Client: The target is the YCII-related domain-containing protein from Sordariomycetes, and the binder is a nanobody, each chain numbered straight through from 1.
Target sequence: MPGQNDFLVQIPDQENALQKRMANIGAHLAHNKPLLEQGTLILSGPTLTRHPDTPAEGLSITGSVLILRTGTEEEVRRMLAKDPLAKVGVWNMDRVTVTPYRCGLWRPY
Starting binder sequence: EVQLVESGGGLVQAGGSLRLSCVASGINAGINMAAWYRQPPGNERDWVATIIYAAKYYADSVKGRFTVSRDNAKNTLYLQMNSLEPEDTATYYCWDLKRFIWGQGTLVTVSS

This is the structural model for those sequences.
């Protein structure tokens, strides 16, 4: 089917972006909810420097990983640019990597 | 349908404290991912704090003075505000990050 290619996306955050990320996390989730429901967004989450030692310790977020199902890398990059984290300068859009990917095995929650 | 109601605002002198509450009502009203925002008179809404389960995040302007918390048994989000300054004067809103709903706000006025 057209538009059924997977892409693994890795996006570092800009330096000192955590405050801005948390200020905009609500908008980011709202933007991505319909993409998840449509099947365009397969997986998304932050990358960390380390896992926290306790639940109360905040996350040491370094960026995001996404898996997007669409037709081309150009489409992926256009979708990413519309994300609130891109628009407000949380994501370092100059350092996005987009890798063709094939989802093999995964365990849903 | 879930609705959010903020309370606990009022007039307080600088250096004082207030505790704001945001109560969620309705079926399955638990609040696990939420934020506080504030709107100073004549200004845009500014982010104050975010809580995602146990993890808590604060704007630099309130760090060390404000504490966000939640009580799942009561479906309530709290904002403890200490060492209040006149610059903290604003209408405070809670935001449910999962359901994308706002409360109606509660006014905090800090006098010098």
């Amino acid at each position: 089917m057209p538009g059924q290619n997977d892409f693994l996306v890795q996006i570092p955050d800009q330096e000192n972006a955590l405050q801005k990320r948390m200020a905009n996390i609500g908008a980011h989730l709202a933007h991505n909810k319909p993409l998840l429901e449509q099947g365009t967004l397969i997986l998304s989450g932050p990358t960390l420097t380390r896992h926290p030692d306790t639940p109360a310790e905040g996350l040491s977020i370094t960026g995001s990983v996404l898996i997007l199902r669409t037709g081309t890398e150009e489409e992926v990059r256009r979708m990413l640019a519309k994300d609130p984290l891109a628009k407000v300068g949380v994501w370092n859009m100059d350092r996005v990597t987009v890798t063709p990917y094939r989802c093999g095995l995964w365990r849903p929650y | 349908e879930v609705q959010l109601v903020e309370s606990g605002g009022g007039l307080v002198q600088a250096g004082g404290s207030l505790r704001l509450s945001c109560v969620a009502s309705g079926i399955n009203a638990g609040i696990n991912m939420a934020a506080w925002y504030r709107q100073p008179p004549g200004n845009e809404r500014d982010w104050v704090a975010t809580i995602i389960y146990a993890a808590k995040y604060y704007a630099d302007s309130v760090k060390g003075r404000f504490t966000v918390s939640r009580d799942n048994a009561k479906n309530t989000l709290y904002l403890q505000m200490n060492s209040l300054e006149p610059e903290d004067t604003a209408t405070y809103y809670c935001w449910d990050l999962k359901r994308f709903i706002w409360g109606q706000g509660t006014l905090v006025t800090v006098s010098s």
Every structure and every effect on binding discussed here is computed by a prediction model, and none has been measured in a laboratory.

Client: The first mutant is Y57F + L97M. Y57, in CDR2, packs on the target's L18, M22 and G58, and its side chain hydrogen-bonds to the backbone of L59. L97, in CDR3, packs on I25. Is the mutant expected to keep, gain or lose binding?

Consultant: Likely to lose binding, by prediction. The model can't place the mutant reliably, so its new contacts can't be read. Phenylalanine lacks the hydroxyl that tyrosine uses to reach L59, which may contribute, but the two mutations can't be separated. The starting design stays as the current lead.

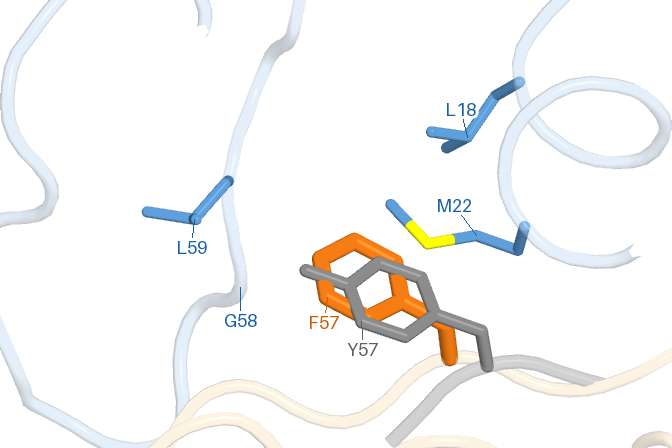
Close-up of Y57F, with the old side chain in gray, the new one in orange and the target's L18, M22, G58 and L59 in blue. Here and below, any dashes link polar atoms that lie close in one sampled model; some don't hold up in repeat predictions, and the text doesn't count them.

Client: L97Y, by itself: keep or toss, binding-wise? L97 is the CDR3 leucine resting on the target's I25.

Consultant: Toss; binding is predicted to worsen. Again there is no placement firm enough to read contacts from. Tyrosine is much bulkier than leucine and brings a polar hydroxyl, so it may not fit where a compact greasy side chain did. The lead is unchanged.

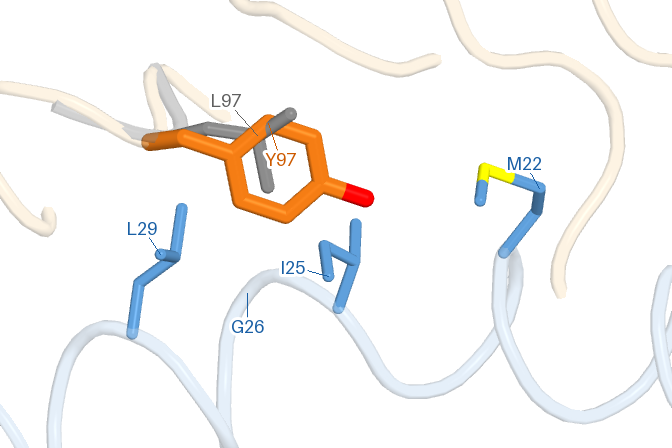
Close-up of L97Y, laid onto the earlier design's pose, with the target's M22, I25, G26 and L29.

Client: Before I put A55G + F100L on the order sheet, tell me: does it hurt binding? A55, in CDR2, only grazes the target's loop from P55 to G58. F100, in CDR3, packs on L29, A30 and K33 of the target's helix.

Consultant: No, it's predicted to help. L100 covers the same three helix residues, G55 still grazes P55 and G58, and the binder's T50 now packs on the target's M22. Leucine may supply enough greasy surface with less bulk, though A55G could be responsible instead. Both mutations go into the current lead.

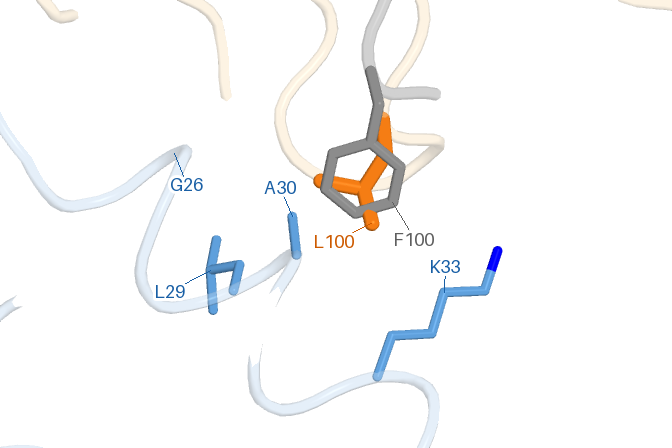
Close-up of F100L, with the target's G26, L29, A30 and K33.

Client: Summarise the binding consequence of Y57D + A59S. In the current lead, Y57 packs on the target's L18 and M22 and its side chain bonds to the backbone of L59. A59, also in CDR2, lightly touches Q19.

Consultant: Greatly reduced binding, as modelled. The mutant has no dependable pose, so what D57 and S59 would touch is unknown. Aspartate puts a negative charge where an aromatic ring sat against greasy L18 and M22, a plausible cause, though A59S came along with it. The lead stands.

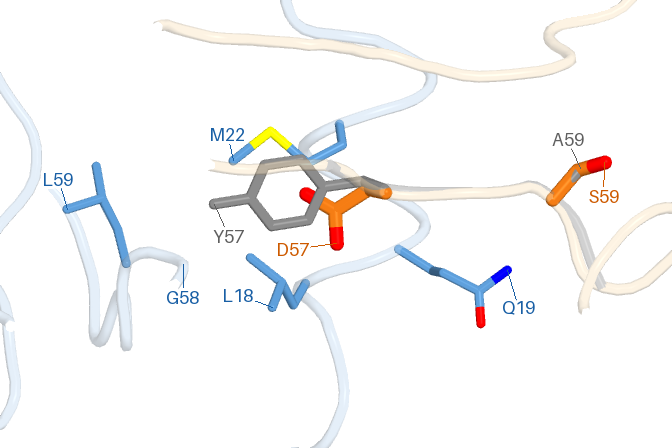
Close-up of Y57D + A59S, laid onto the earlier design's pose, with the target's L18, Q19, M22, G58 and L59.

Client: Hypothetically, would Y58V make this binder worse at binding the target, or better? Y58 sits in CDR2, and its backbone hydrogen-bonds to the target's Q19.

Consultant: Neither, by prediction; binding comes out about the same. V58 keeps the bond to Q19. That makes sense, since the backbone makes it and the side chain isn't needed for it. With nothing gained, the lead keeps Y58.

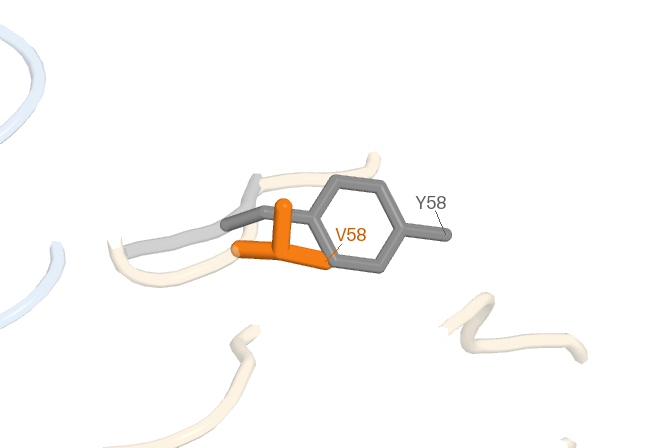
Close-up of Y58V, where no target residue is close enough to be drawn.

Client: Next is I52V. I52 is a CDR2 residue packing on the target's M22. Should I expect the mutant to keep, gain or lose binding?

Consultant: Likely to gain binding, according to the model. V52 still packs on M22. In CDR3, W95 picks up contact with the target's A30 while L97 lets go of I25. Valine is slightly smaller than isoleucine and just as greasy, so the trim may let the surroundings settle better. I52V joins A55G and F100L in the current lead.

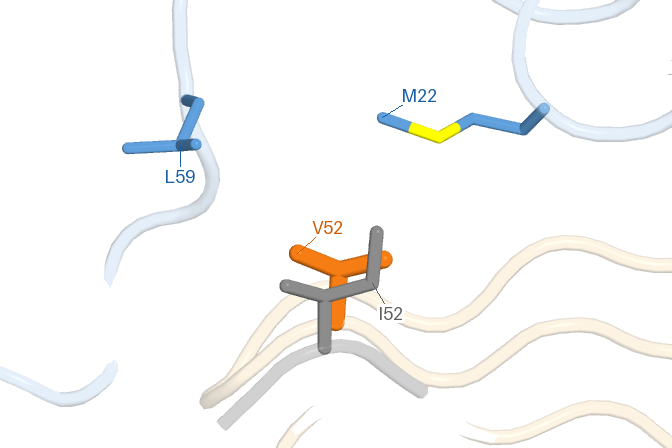
Close-up of I52V, with the target's M22 and L59.

Client: T50A + L100F: keep or toss? T50, in CDR2, packs on the target's M22, and its side chain hydrogen-bonds to that residue's backbone. L100 packs on L29, A30 and K33.

Consultant: Toss; binding is predicted to worsen by a wide margin. No pose is trustworthy enough to list contacts. Alanine has no hydroxyl, so it can't make threonine's bond to M22. That probably matters, but L100F also undoes an earlier change, and the shares can't be told apart. The lead holds.

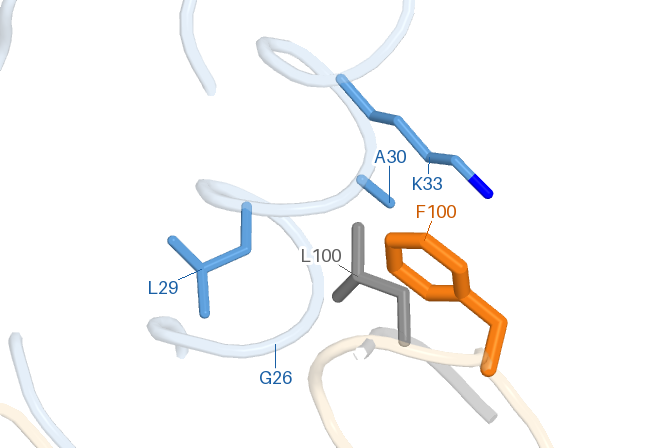
Close-up of L100F, with the target's G26, L29, A30 and K33.

Client: Y58V comes up again, now on the lead with V52. Y58 still offers its backbone to the target's Q19. Does the mutation hurt binding here?

Consultant: Yes, binding is predicted to suffer this time. V58 keeps the Q19 bond, but T50 loses both its contacts with M22, and A54 comes off the target's A56. M33 gains L29, and Y53 gains I25 and P46, without making up the difference. Valine gives up tyrosine's large ring, and that loss may be felt by the neighbours. The lead is unchanged.

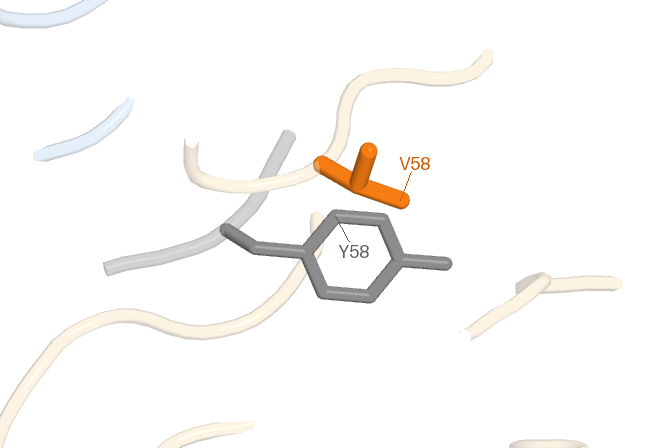
Close-up of Y58V on the lead with V52, where no target residue is close enough to be drawn.

Client: Summarise the consequence of Y57M as a single mutation. In this lead, Y57 packs on the target's L18 and M22.

Consultant: Greatly reduced binding, by prediction. The whole binder shifts on the target. M57 touches M22 and L59 but no longer L18, and L97 moves onto L29. Meanwhile Y37 and T50 lose their side-chain bonds to the backbones of A23 and M22, and W47 comes off A23. Methionine is greasy but has no flat aromatic ring, so it may not hold the binder in place as tyrosine does. The lead keeps Y57.

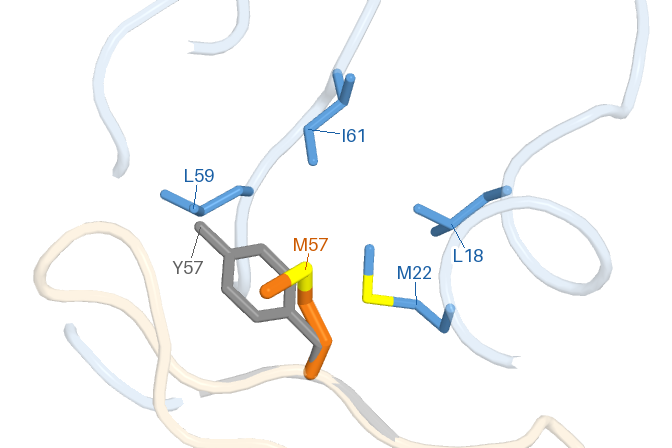
Close-up of Y57M, with the old binder laid onto the new pose and the target's L18, M22, L59 and I61.

Client: Hypothetically, would Y57F + L100F be better or worse? Y57 covers the target's L18 and M22, and L100 covers L29, A30 and K33.

Consultant: Far worse, in the model's view. Oddly, the two new residues look well placed: F57 packs on L18, M22, L59 and I61, and F100 on the same three residues as L100. The losses are elsewhere, in T50's bond to M22, A54's contact with A56 and W95's with G26. Two bulky rings may be pushing neighbours out of place, but the pair doesn't show which matters more. The lead stays.

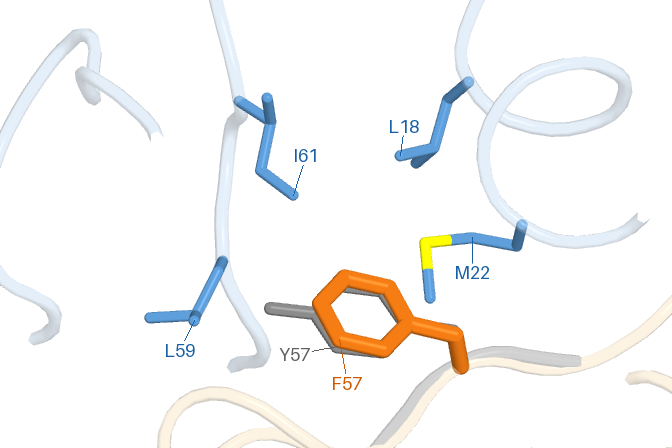
Close-up of Y57F, with the old binder laid onto the new pose and the target's L18, M22, L59 and I61.

Client: What about A29S + A54G: would it keep, gain or lose binding? A29, in CDR1, has no steady contact with the target. A54, in CDR2, packs on the target's A56.

Consultant: Likely to gain binding, as predicted. S29 still has no steady contact. G54 gives up the packing on A56, and its backbone now hydrogen-bonds with the backbone of the target's E57. Having no side chain, glycine may let the two chains come closer. That makes A54G the likelier contributor, though it wasn't tried alone. Both mutations enter the current lead, alongside V52, G55 and L100.

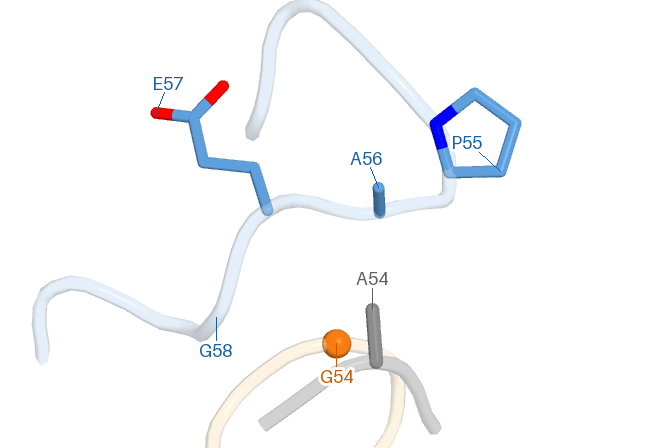
Close-up of A54G, with the target's P55, A56, E57 and G58.

Client: Y58V + A59G: keep or toss? Y58's backbone bonds to the target's Q19, and A59 lightly touches the same residue.

Consultant: Toss; a large loss of binding is predicted. Both contacts with Q19 survive, and Y57 and D60 even gain hydrogen bonds, to L59 and Q19. But T50 stops packing on M22, and L100 comes off L29. Losing that greasy contact could outweigh the new polar ones. Neither mutation can be blamed alone, and the lead stands.

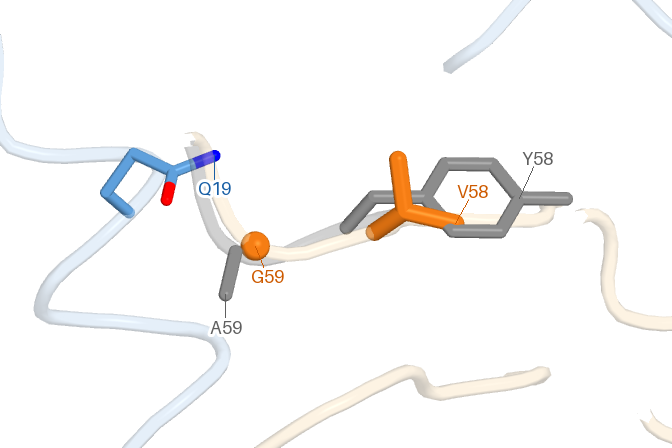
Close-up of Y58V + A59G, with the old binder laid onto the new pose and the target's Q19.

Client: Before W95S + L97F goes on the order sheet, does it hurt binding? Both are in CDR3: W95 packs on the target's G26, and L97 grazes I25, G26 and L29.

Consultant: Yes, badly, by prediction. F97 packs firmly on I25, G26 and L29, but S95 touches nothing steadily, and Y37 loses its bond to the backbone of A23. Serine is small and polar, so it can't replace tryptophan's broad surface, and the extra contact from F97 doesn't rescue the pair. No change to the lead.

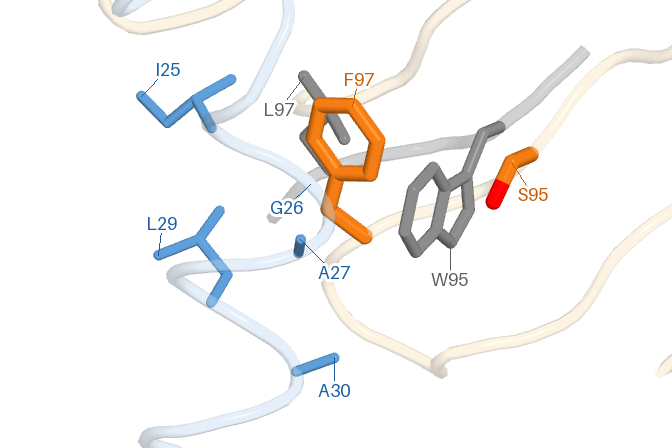
Close-up of L97F + W95S, with the target's I25, G26, A27, L29 and A30.

Client: Summarise the binding consequence of Y57H + W95Y. Y57 packs on the target's L18 and M22, and W95 on G26.

Consultant: Reduced binding is expected. H57 actually does well locally: it touches L18, M22, G58 and L59, and its side chain bonds to the backbone of L59. Y95, however, only skims G26, and Y37 and T50 lose their bonds to A23 and M22. Tyrosine is smaller than tryptophan, which fits the weaker contact at G26, but the pair leaves the cause open. The lead remains.

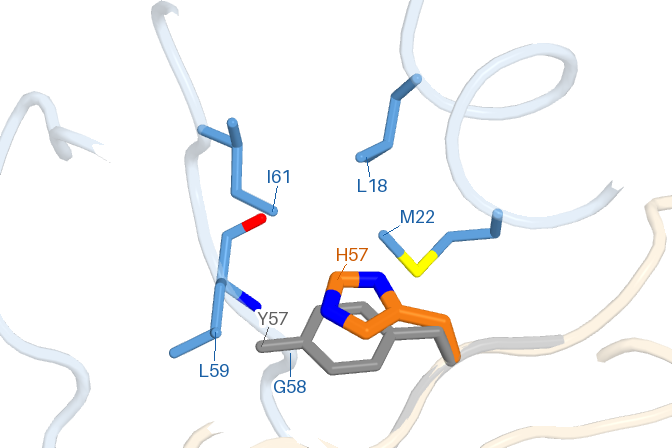
Close-up of Y57H, with the old binder laid onto the new pose and the target's L18, M22, G58, L59 and I61.

Client: Hypothetically, would Y58V, alone on the lead with S29 and G54, make binding worse or better? The Y58 backbone bond to the target's Q19 is still there.

Consultant: Much worse, by prediction. V58 keeps that bond and no other contact is seen to change, so the contacts don't explain the drop. The same mutation looked neutral on an earlier lead, so its effect depends on the residues around it. Y58 stays.

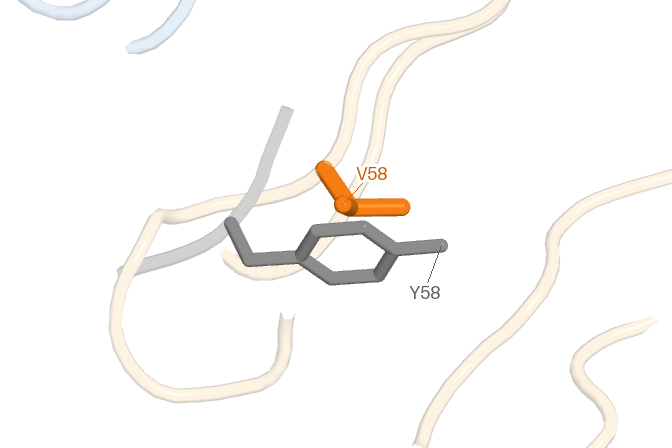
Close-up of Y58V on the lead with S29 and G54, where no target residue is close enough to be drawn.

Client: G55A puts back the original CDR2 alanine. G55 grazes the target's E57 and G58. Is binding expected to be kept, gained or lost?

Consultant: Likely to be lost, the model says. The backbone of A55 gains a hydrogen bond with the backbone of the target's P55, yet T50 and V52 both stop packing on M22. Even one extra methyl may be too much bulk here. The lead keeps G55.

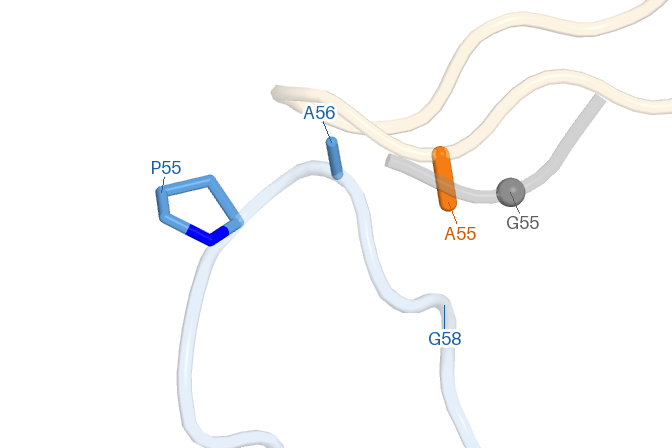
Close-up of G55A, with the target's P55, A56 and G58.

Client: And G55Q at the same spot: keep or toss?

Consultant: Toss; binding is predicted to worsen greatly. Q55 does pack on the target's G58 and L59, but T50 and V52 again come off M22. Glutamine is larger still than alanine, and the predicted penalty is larger too, in line with a position that has little room. The lead is unchanged.

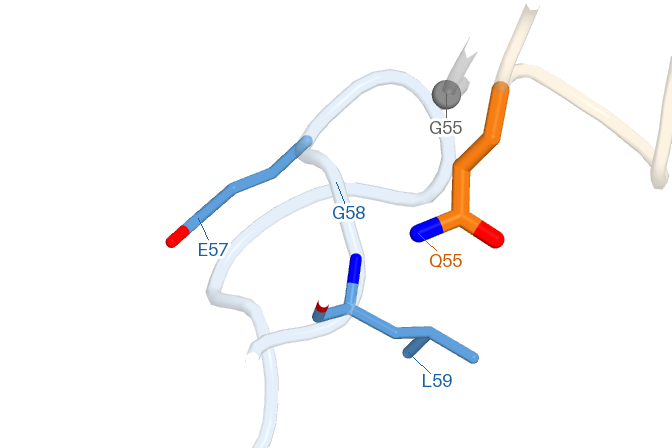
Close-up of G55Q, with the target's E57, G58 and L59.

Client: Does Y58G + L100E hurt binding? Y58's backbone bonds to the target's Q19, while L100 packs on L29 and K33.

Consultant: Yes, severely, by prediction. G58 keeps the Q19 bond, but E100 touches only A30. T50 loses its bond and packing at M22, and W95 leaves G26. M33, Y53 and Y57 gain contacts that don't compensate. A charged glutamate is a poor swap for leucine beside greasy L29, and no contact with the positive K33 appears in return. Y58G may add to the damage. The lead stands.

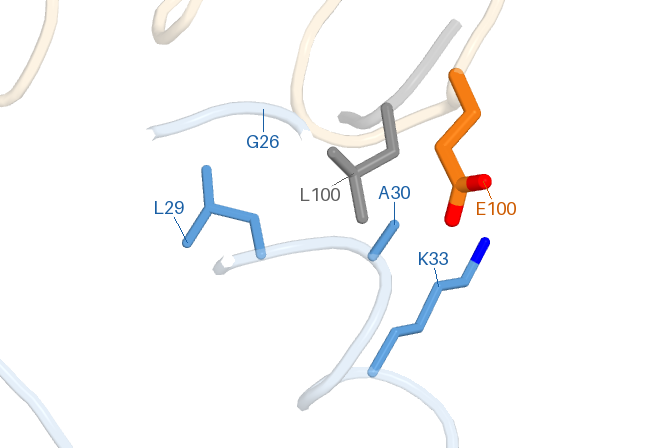
Close-up of L100E, with the target's G26, L29, A30 and K33.

Client: So which design finishes as the best?

Consultant: The lead carrying A29S, I52V, A54G, A55G and F100L. It is predicted to bind far better than the starting design, with a confidently modelled interface.
Final binder sequence: EVQLVESGGGLVQAGGSLRLSCVASGINSGINMAAWYRQPPGNERDWVATIVYGGKYYADSVKGRFTVSRDNAKNTLYLQMNSLEPEDTATYYCWDLKRLIWGQGTLVTVSS

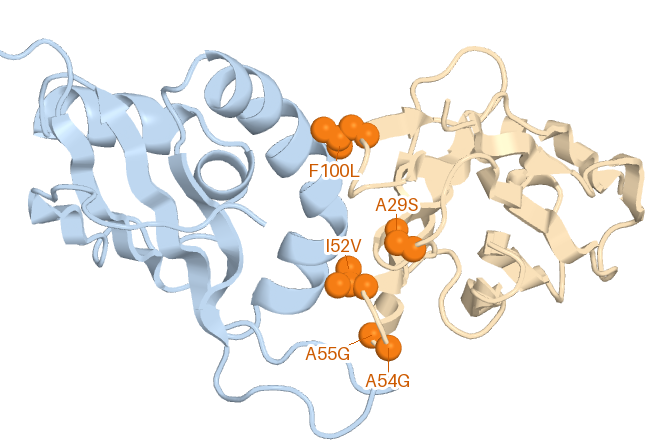
The whole final complex, with the target in pale blue, the binder in pale orange and the side chains that differ from the start as orange spheres.

Client: What does this target want from a binder?

Consultant: The predictions favor a greasy, closely fitted surface against the target's helix, from L18 to K33, with a slim CDR2 turn beside its loop from P55 to L59.

At 57, keep tyrosine over L18 and M22. Methionine alone fares far worse, and phenylalanine, aspartate and histidine all appear in losing pairs. At 52, a compact greasy residue suits M22, with valine favored over isoleucine. At 50, threonine both bonds to and packs on M22; alanine was tried only in a losing pair.

At 100, leucine suits L29 and K33. Phenylalanine and glutamate do worse there, though always alongside another change. At 95, tryptophan covers G26, and smaller replacements appear only in losing pairs. At 97, leucine is the safe choice, since tyrosine alone is worse.

Glycine is favored at 55, where alanine and then glutamine cost progressively more. It also looks good at 54, where its backbone meets E57, though it arrived together with A29S. Keep tyrosine at 58: its backbone makes the bond to Q19, yet valine ranges from neutral to far worse as the design changes.

Y37, W47, Y53 and K63 also touch the target, at A23, M22, L59 and Q19 among them, but were never varied, so leaving them alone is caution rather than a tested lesson.

Above all, avoid bulk in the CDR2 turn and charge against the greasy helix face. Don't judge a mutation by its own new contacts alone, because several losing mutants gain some while T50, Y37 or W95 lose theirs.